Designing a minibinder against ribonuclease VapC

A lysine on a helix of ribonuclease VapC, from Thermoprotei, offers a binder both a hydrocarbon stem to lean on and a positive tip to pair with. The site around it mixes leucines, acidic residues and loop backbone.

Target sequence: MLIESDVLIAHLKTEDRLKEESEKLLLKIAKGELSVIVSREAIHEIYYVLRNMNLSVQEILDKIGALKSIPNIEWIPTTIDIDLLALALMSQYNITSIFDAYHAATCLIYDKEKAIISTDHIYDKIPGIKRIDPKDIV

Starting minibinder, 85 residues: SRKKRMAERMDKIFERLKKAGPTTAEEFAEEFKAFVKEEGLDPEDPEDAEEIAELLNAMSGIFGFSFSAEELEELWEEIVEVIAQ

Nothing here is measured: all structures and effects on binding are a model's predictions.

The binder's first helix meets that lysine, target Lys31, with Ala7, Met10 and Asp11, while its third helix and the following loop extend the interface. Each mutant alters the working design, the best binder so far.

1. What happens with valine in place of Phe14 and phenylalanine in place of Ile62? The mutant is predicted to bind worse. Phe14, in the first helix, rests against target Glu23 and Leu27, whereas valine only grazes Leu27. Phe62, in the third helix, adds packing against target His11 and Glu23, but binder Gly64 loses its backbone hydrogen bond to target Lys63. Either mutation could be responsible.

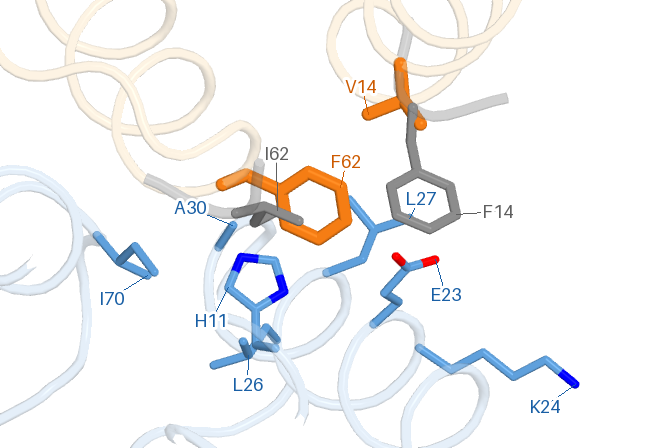
Phenylalanine replaces Ile62 and valine replaces Phe14 near target His11, Glu23 and Leu27, with old side chains gray, new ones orange and target residues blue. Dashes in these pictures mark polar contacts in a single prediction; only those that persist from model to model count as bonds in the text.

2. How does isoleucine in place of Asp11 fare alongside arginine in place of Ser66? The pair is expected to hurt. Arg66, in the loop, gains a salt bridge to target Asp62, but Ile11 can only lie against target Lys31. The new charge pair may not repay the loss of Asp11's bridge to that lysine.

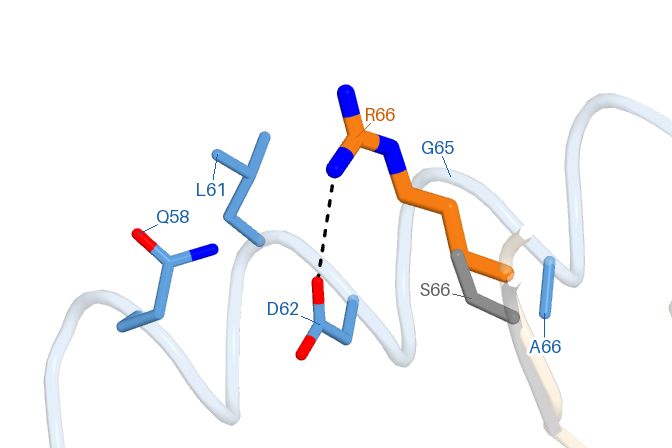
Arginine replaces Ser66 near target Leu61, Asp62 and Gly65.

3. What about tyrosine in place of Asp11 and arginine in place of Ile62? This mutant ranks far lower. It has no reliable modelled placement, so contacts cannot explain the result. Plausibly, it is costly to remove a salt bridge while pushing a charge toward target Leu26 and Leu27.

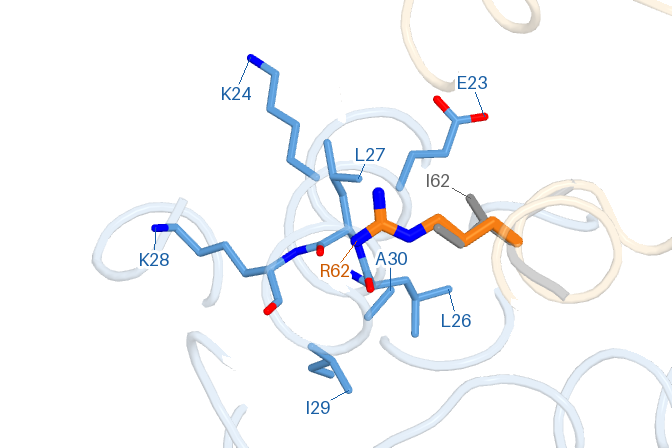
Arginine replaces Ile62, overlaid on the earlier design's pose near target Glu23, Leu26 and Leu27.

4. What does tyrosine in place of Glu54 do? It is predicted to stabilize the complex and joins the working design. The glutamate, in the third helix, has no lasting target contact. Tyrosine lies against target Pro71 and hydrogen-bonds to target Asn72 and the backbone of Ala30. A ring with a polar tip seems well suited to this mixed surface. Binder Ala58 also settles against the proline.

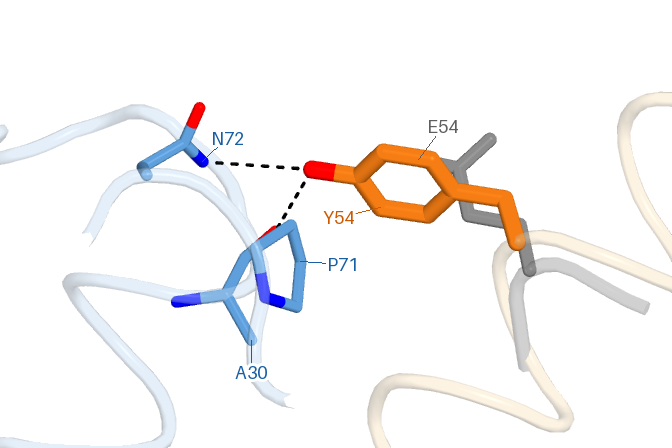
Tyrosine replaces Glu54 beside target Ala30, Pro71 and Asn72.

5. Does lysine in place of Thr23 matter? The mutant ranks about level with the working design and is not kept. Neither residue at this loop position steadily engages the target, which probably explains the indifference.

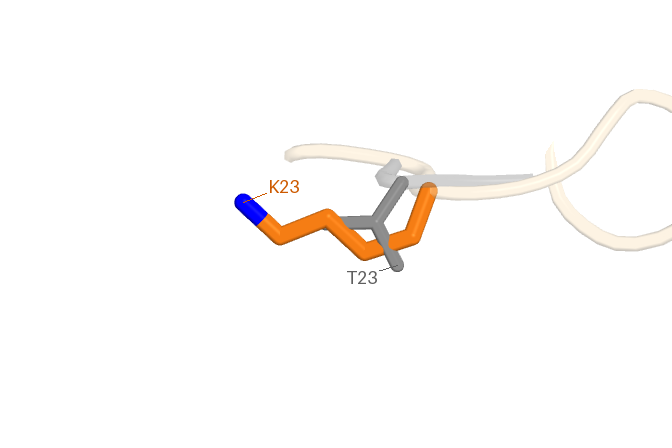
Lysine replaces Thr23, with no target residue near enough to draw.

6. What follows from isoleucine in place of Leu55 and tyrosine in place of Ser66? The mutant scores above the working design, and both mutations carry forward. Serine touches target Asp62, while the larger tyrosine also covers Gly65, where the lack of a side chain may leave room for a ring. Position 55 has no persistent target contact either way, though an indirect contribution cannot be excluded.

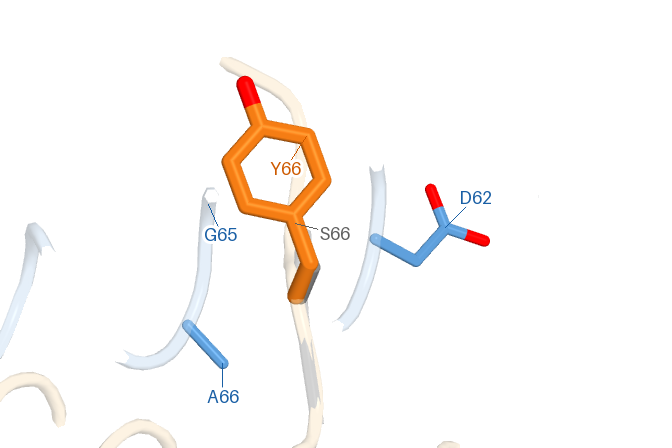
Tyrosine replaces Ser66 near target Asp62, Gly65 and Ala66.

7. How do leucine in place of Met10 and tyrosine in place of Phe67 compare? Predicted binding is essentially unchanged, and neither is adopted. Leucine keeps methionine's contact with target Lys31 but gives up Ala30, while binder Ala7 and Asp11 gain packing on the lysine, perhaps compensating. Loop position 67 stays out of steady contact.

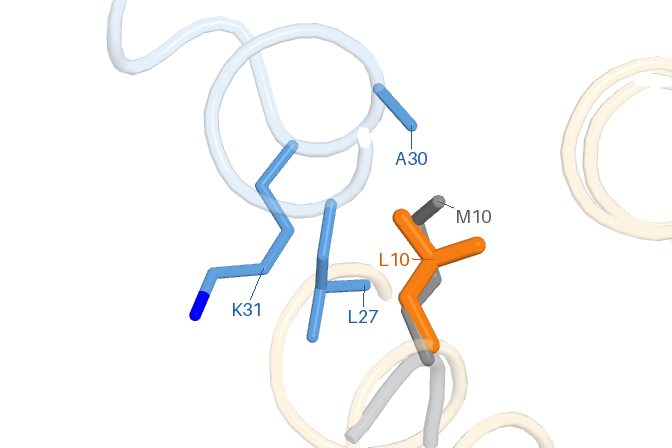
Leucine replaces Met10 near target Leu27, Ala30 and Lys31.

8. What comes of valine in place of Phe14 with phenylalanine in place of Tyr66? Together they are predicted to destabilize the complex. Phe66 still covers target Asp62 and Gly65, whereas Val14 reaches target Leu27 but no longer Glu23. Both mutants with Val14 rank lower, suggesting that the ring matters there, although neither isolates it.

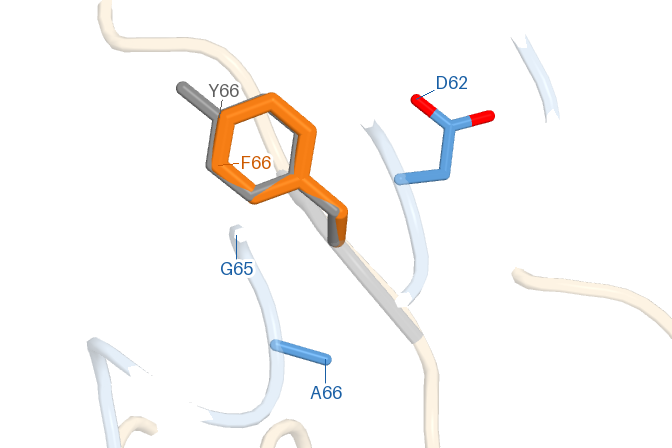
Phenylalanine replaces Tyr66 beside target Asp62, Gly65 and Ala66.

9. What if the binder has phenylalanine in place of Gly61 and glutamate in place of Gly64? It is predicted to bind much worse. Gly61, in the third helix, only skims the target, while Phe61 presses into a patch including target Leu12, Leu26 and Ile70. Glu64 trades the loop's backbone bond to target Lys63 for a salt bridge to target Lys19. Binder Asn57 loses its backbone bond to target Ser69, and Ala58 leaves target Pro71, suggesting that the helix is displaced.

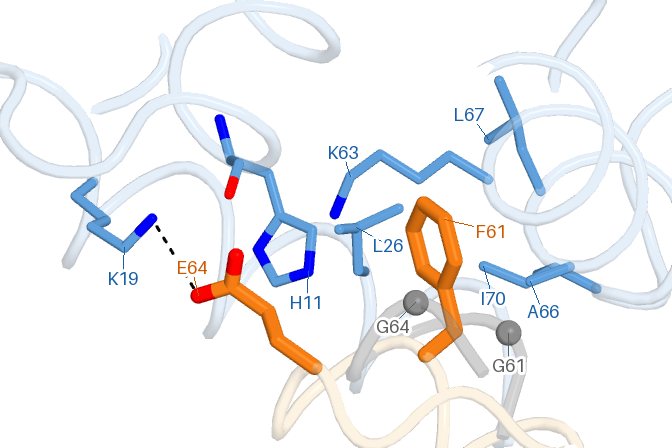
Phenylalanine replaces Gly61 and glutamate replaces Gly64 near target His11, Lys19, Lys63 and Ile70.

10. Where do alanine in place of Asp11 and leucine in place of Phe65 leave the design? It scores far below the working design. Alanine forfeits the salt bridge to target Lys31. Loop position 65 only brushes target Ala66 with either residue, so any cost there may lie in the binder's own packing.

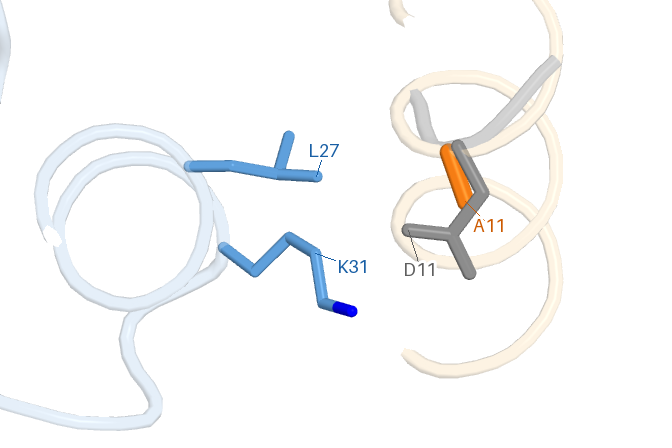
Alanine replaces Asp11 near target Leu27 and Lys31.

11. What is the effect of methionine in place of Tyr54 and valine in place of Ala58? They are expected to hurt considerably. Methionine loses tyrosine's hydrogen bonds and scarcely reaches target Pro71. Val58, a helical turn along, adds contact with target Ala30, apparently too little to compensate, and binder Asn57 loses its bond to target Ser69.

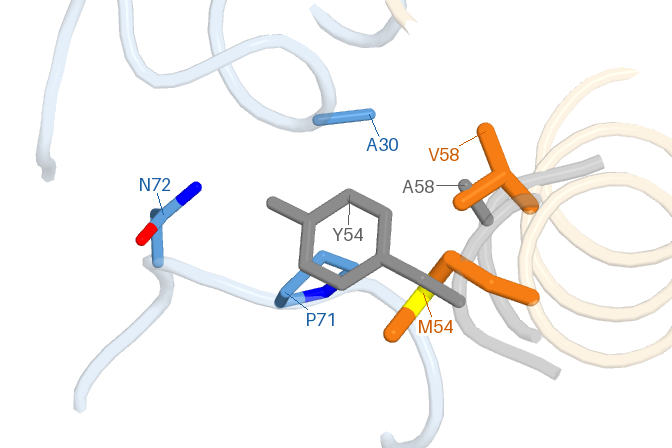
Valine replaces Ala58 and methionine replaces Tyr54 near target Ala30, Pro71 and Asn72.

12. How about isoleucine in place of Ala58 and alanine in place of Phe65? This pair ranks far lower. Ile58 reaches target Ala30 as well as Pro71, but binder Tyr54 loses its hold on both, as though crowded out. Ala65 loses the faint contact with target Ala66 and may also leave the binder's fold less supported.

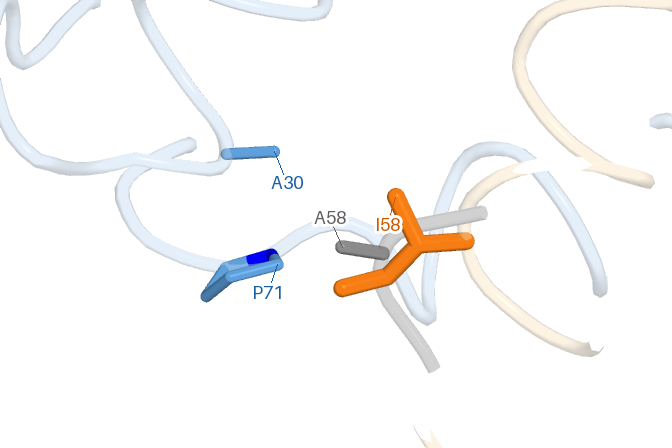
Isoleucine replaces Ala58 beside target Ala30 and Pro71.

13. What changes with glutamate in place of Asp11 and alanine in place of Gly61? These mutations are predicted to destabilize the complex greatly. Glu11 keeps the bridge to target Lys31 but approaches the like charge of target Glu33. Ala61 packs against target Ala66 and Ile70, while binder Tyr54, Asn57 and Ala58 lose their links to target Asn72, Ser69 and Pro71, respectively. Repulsion and crowding could both contribute.

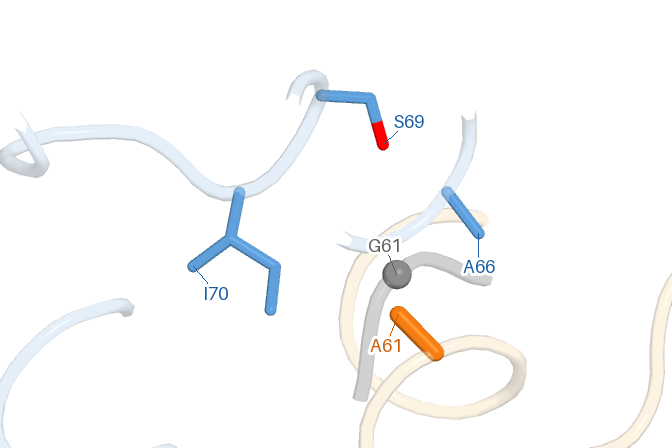
Alanine replaces Gly61 near target Ala66, Ser69 and Ile70.

14. What does phenylalanine in place of Gly61 do alone? The mutant is predicted to bind worse. The ring again meets the hydrophobic patch, but binder Asn57 and Gly64 lose their backbone bonds to the target, and Ala58 leaves target Pro71. Glycine probably permits a close approach worth more than the added packing. The steeper fall of mutant 9 suggests that Glu64 carries a further cost there.

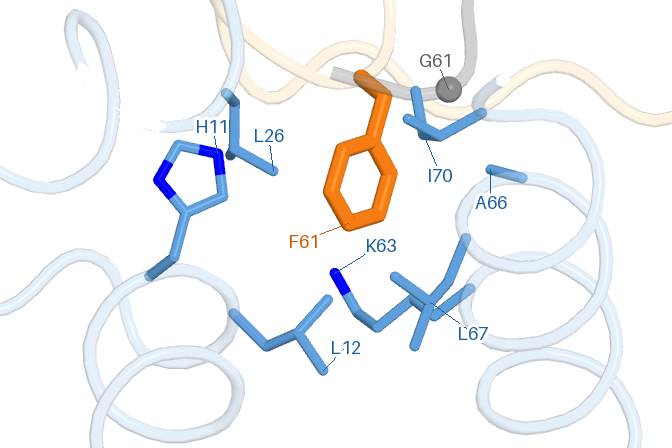
Phenylalanine replaces Gly61 among target His11, Leu12, Leu26, Leu67 and Ile70.

15. How does tyrosine in place of Ile62 fare? It scores below the working design. Tyrosine retains the contacts with target His11 and Leu26 and adds packing and a hydrogen bond at target Glu23. Yet binder Gly64 loses its bond to target Lys63, as it does in the Phe62 mutant, so a ring here may shift the neighbouring loop.

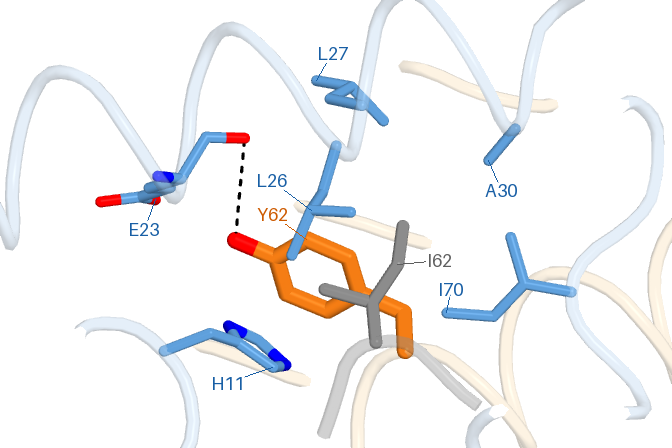
Tyrosine replaces Ile62 near target His11, Glu23 and Leu26.

16. What results from glutamate in place of Gly21? The ranking hardly moves, and the working design stands. Neither residue at this loop position makes sustained target contact, so the charge probably has little to act on.

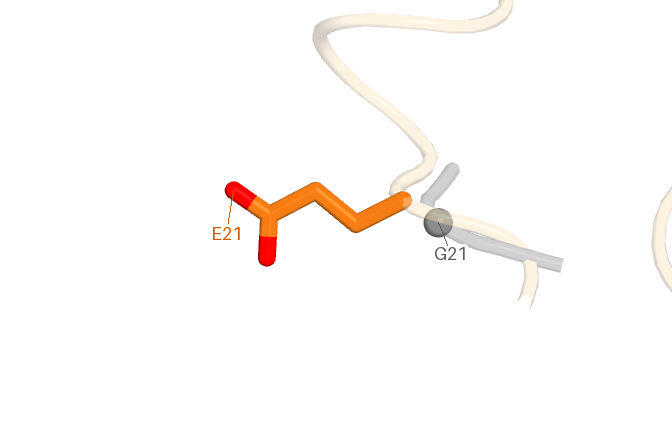
Glutamate replaces Gly21, with no target residue close enough to show.

The best design overall is mutant 6, with tyrosine in place of Glu54, isoleucine in place of Leu55 and tyrosine in place of Ser66. It ranks far higher than the start, and its interface is confidently predicted.

Final sequence: SRKKRMAERMDKIFERLKKAGPTTAEEFAEEFKAFVKEEGLDPEDPEDAEEIAYILNAMSGIFGFYFSAEELEELWEEIVEVIAQ

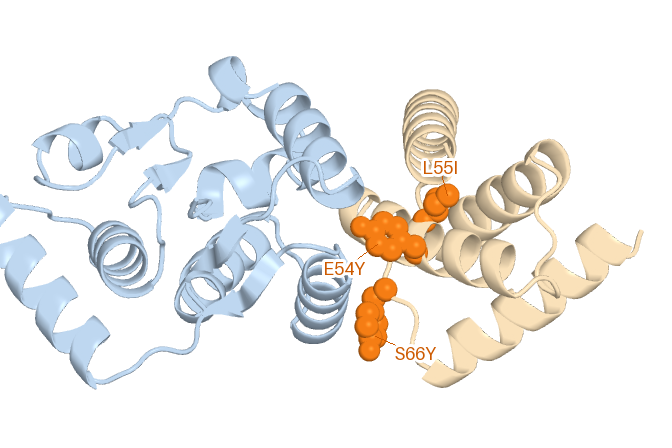
The final complex shows the target in pale blue, the binder in pale orange and side chains that differ from the start as orange spheres.

Against this target, the predictions favor tyrosine at binder position 54, combining packing on target Pro71 with hydrogen bonds, and a ring at 66 over target Asp62 and Gly65, though that gain is seen only alongside Ile55. In the first helix, they favor keeping Asp11 opposite target Lys31 and a large hydrophobic residue at 14, on evidence from paired mutations. Binder Met10 appears to tolerate leucine, while Lys18's salt bridge to target Glu23 is untested.

Where the third helix and its loop lie close to the target, the predictions favor compact residues: Ala58, Gly61, Gly64 and an aliphatic Ile62. They argue against added bulk or charge there, since new contacts tend to come at the expense of hydrogen bonds made by binder Tyr54, Asn57 or Gly64.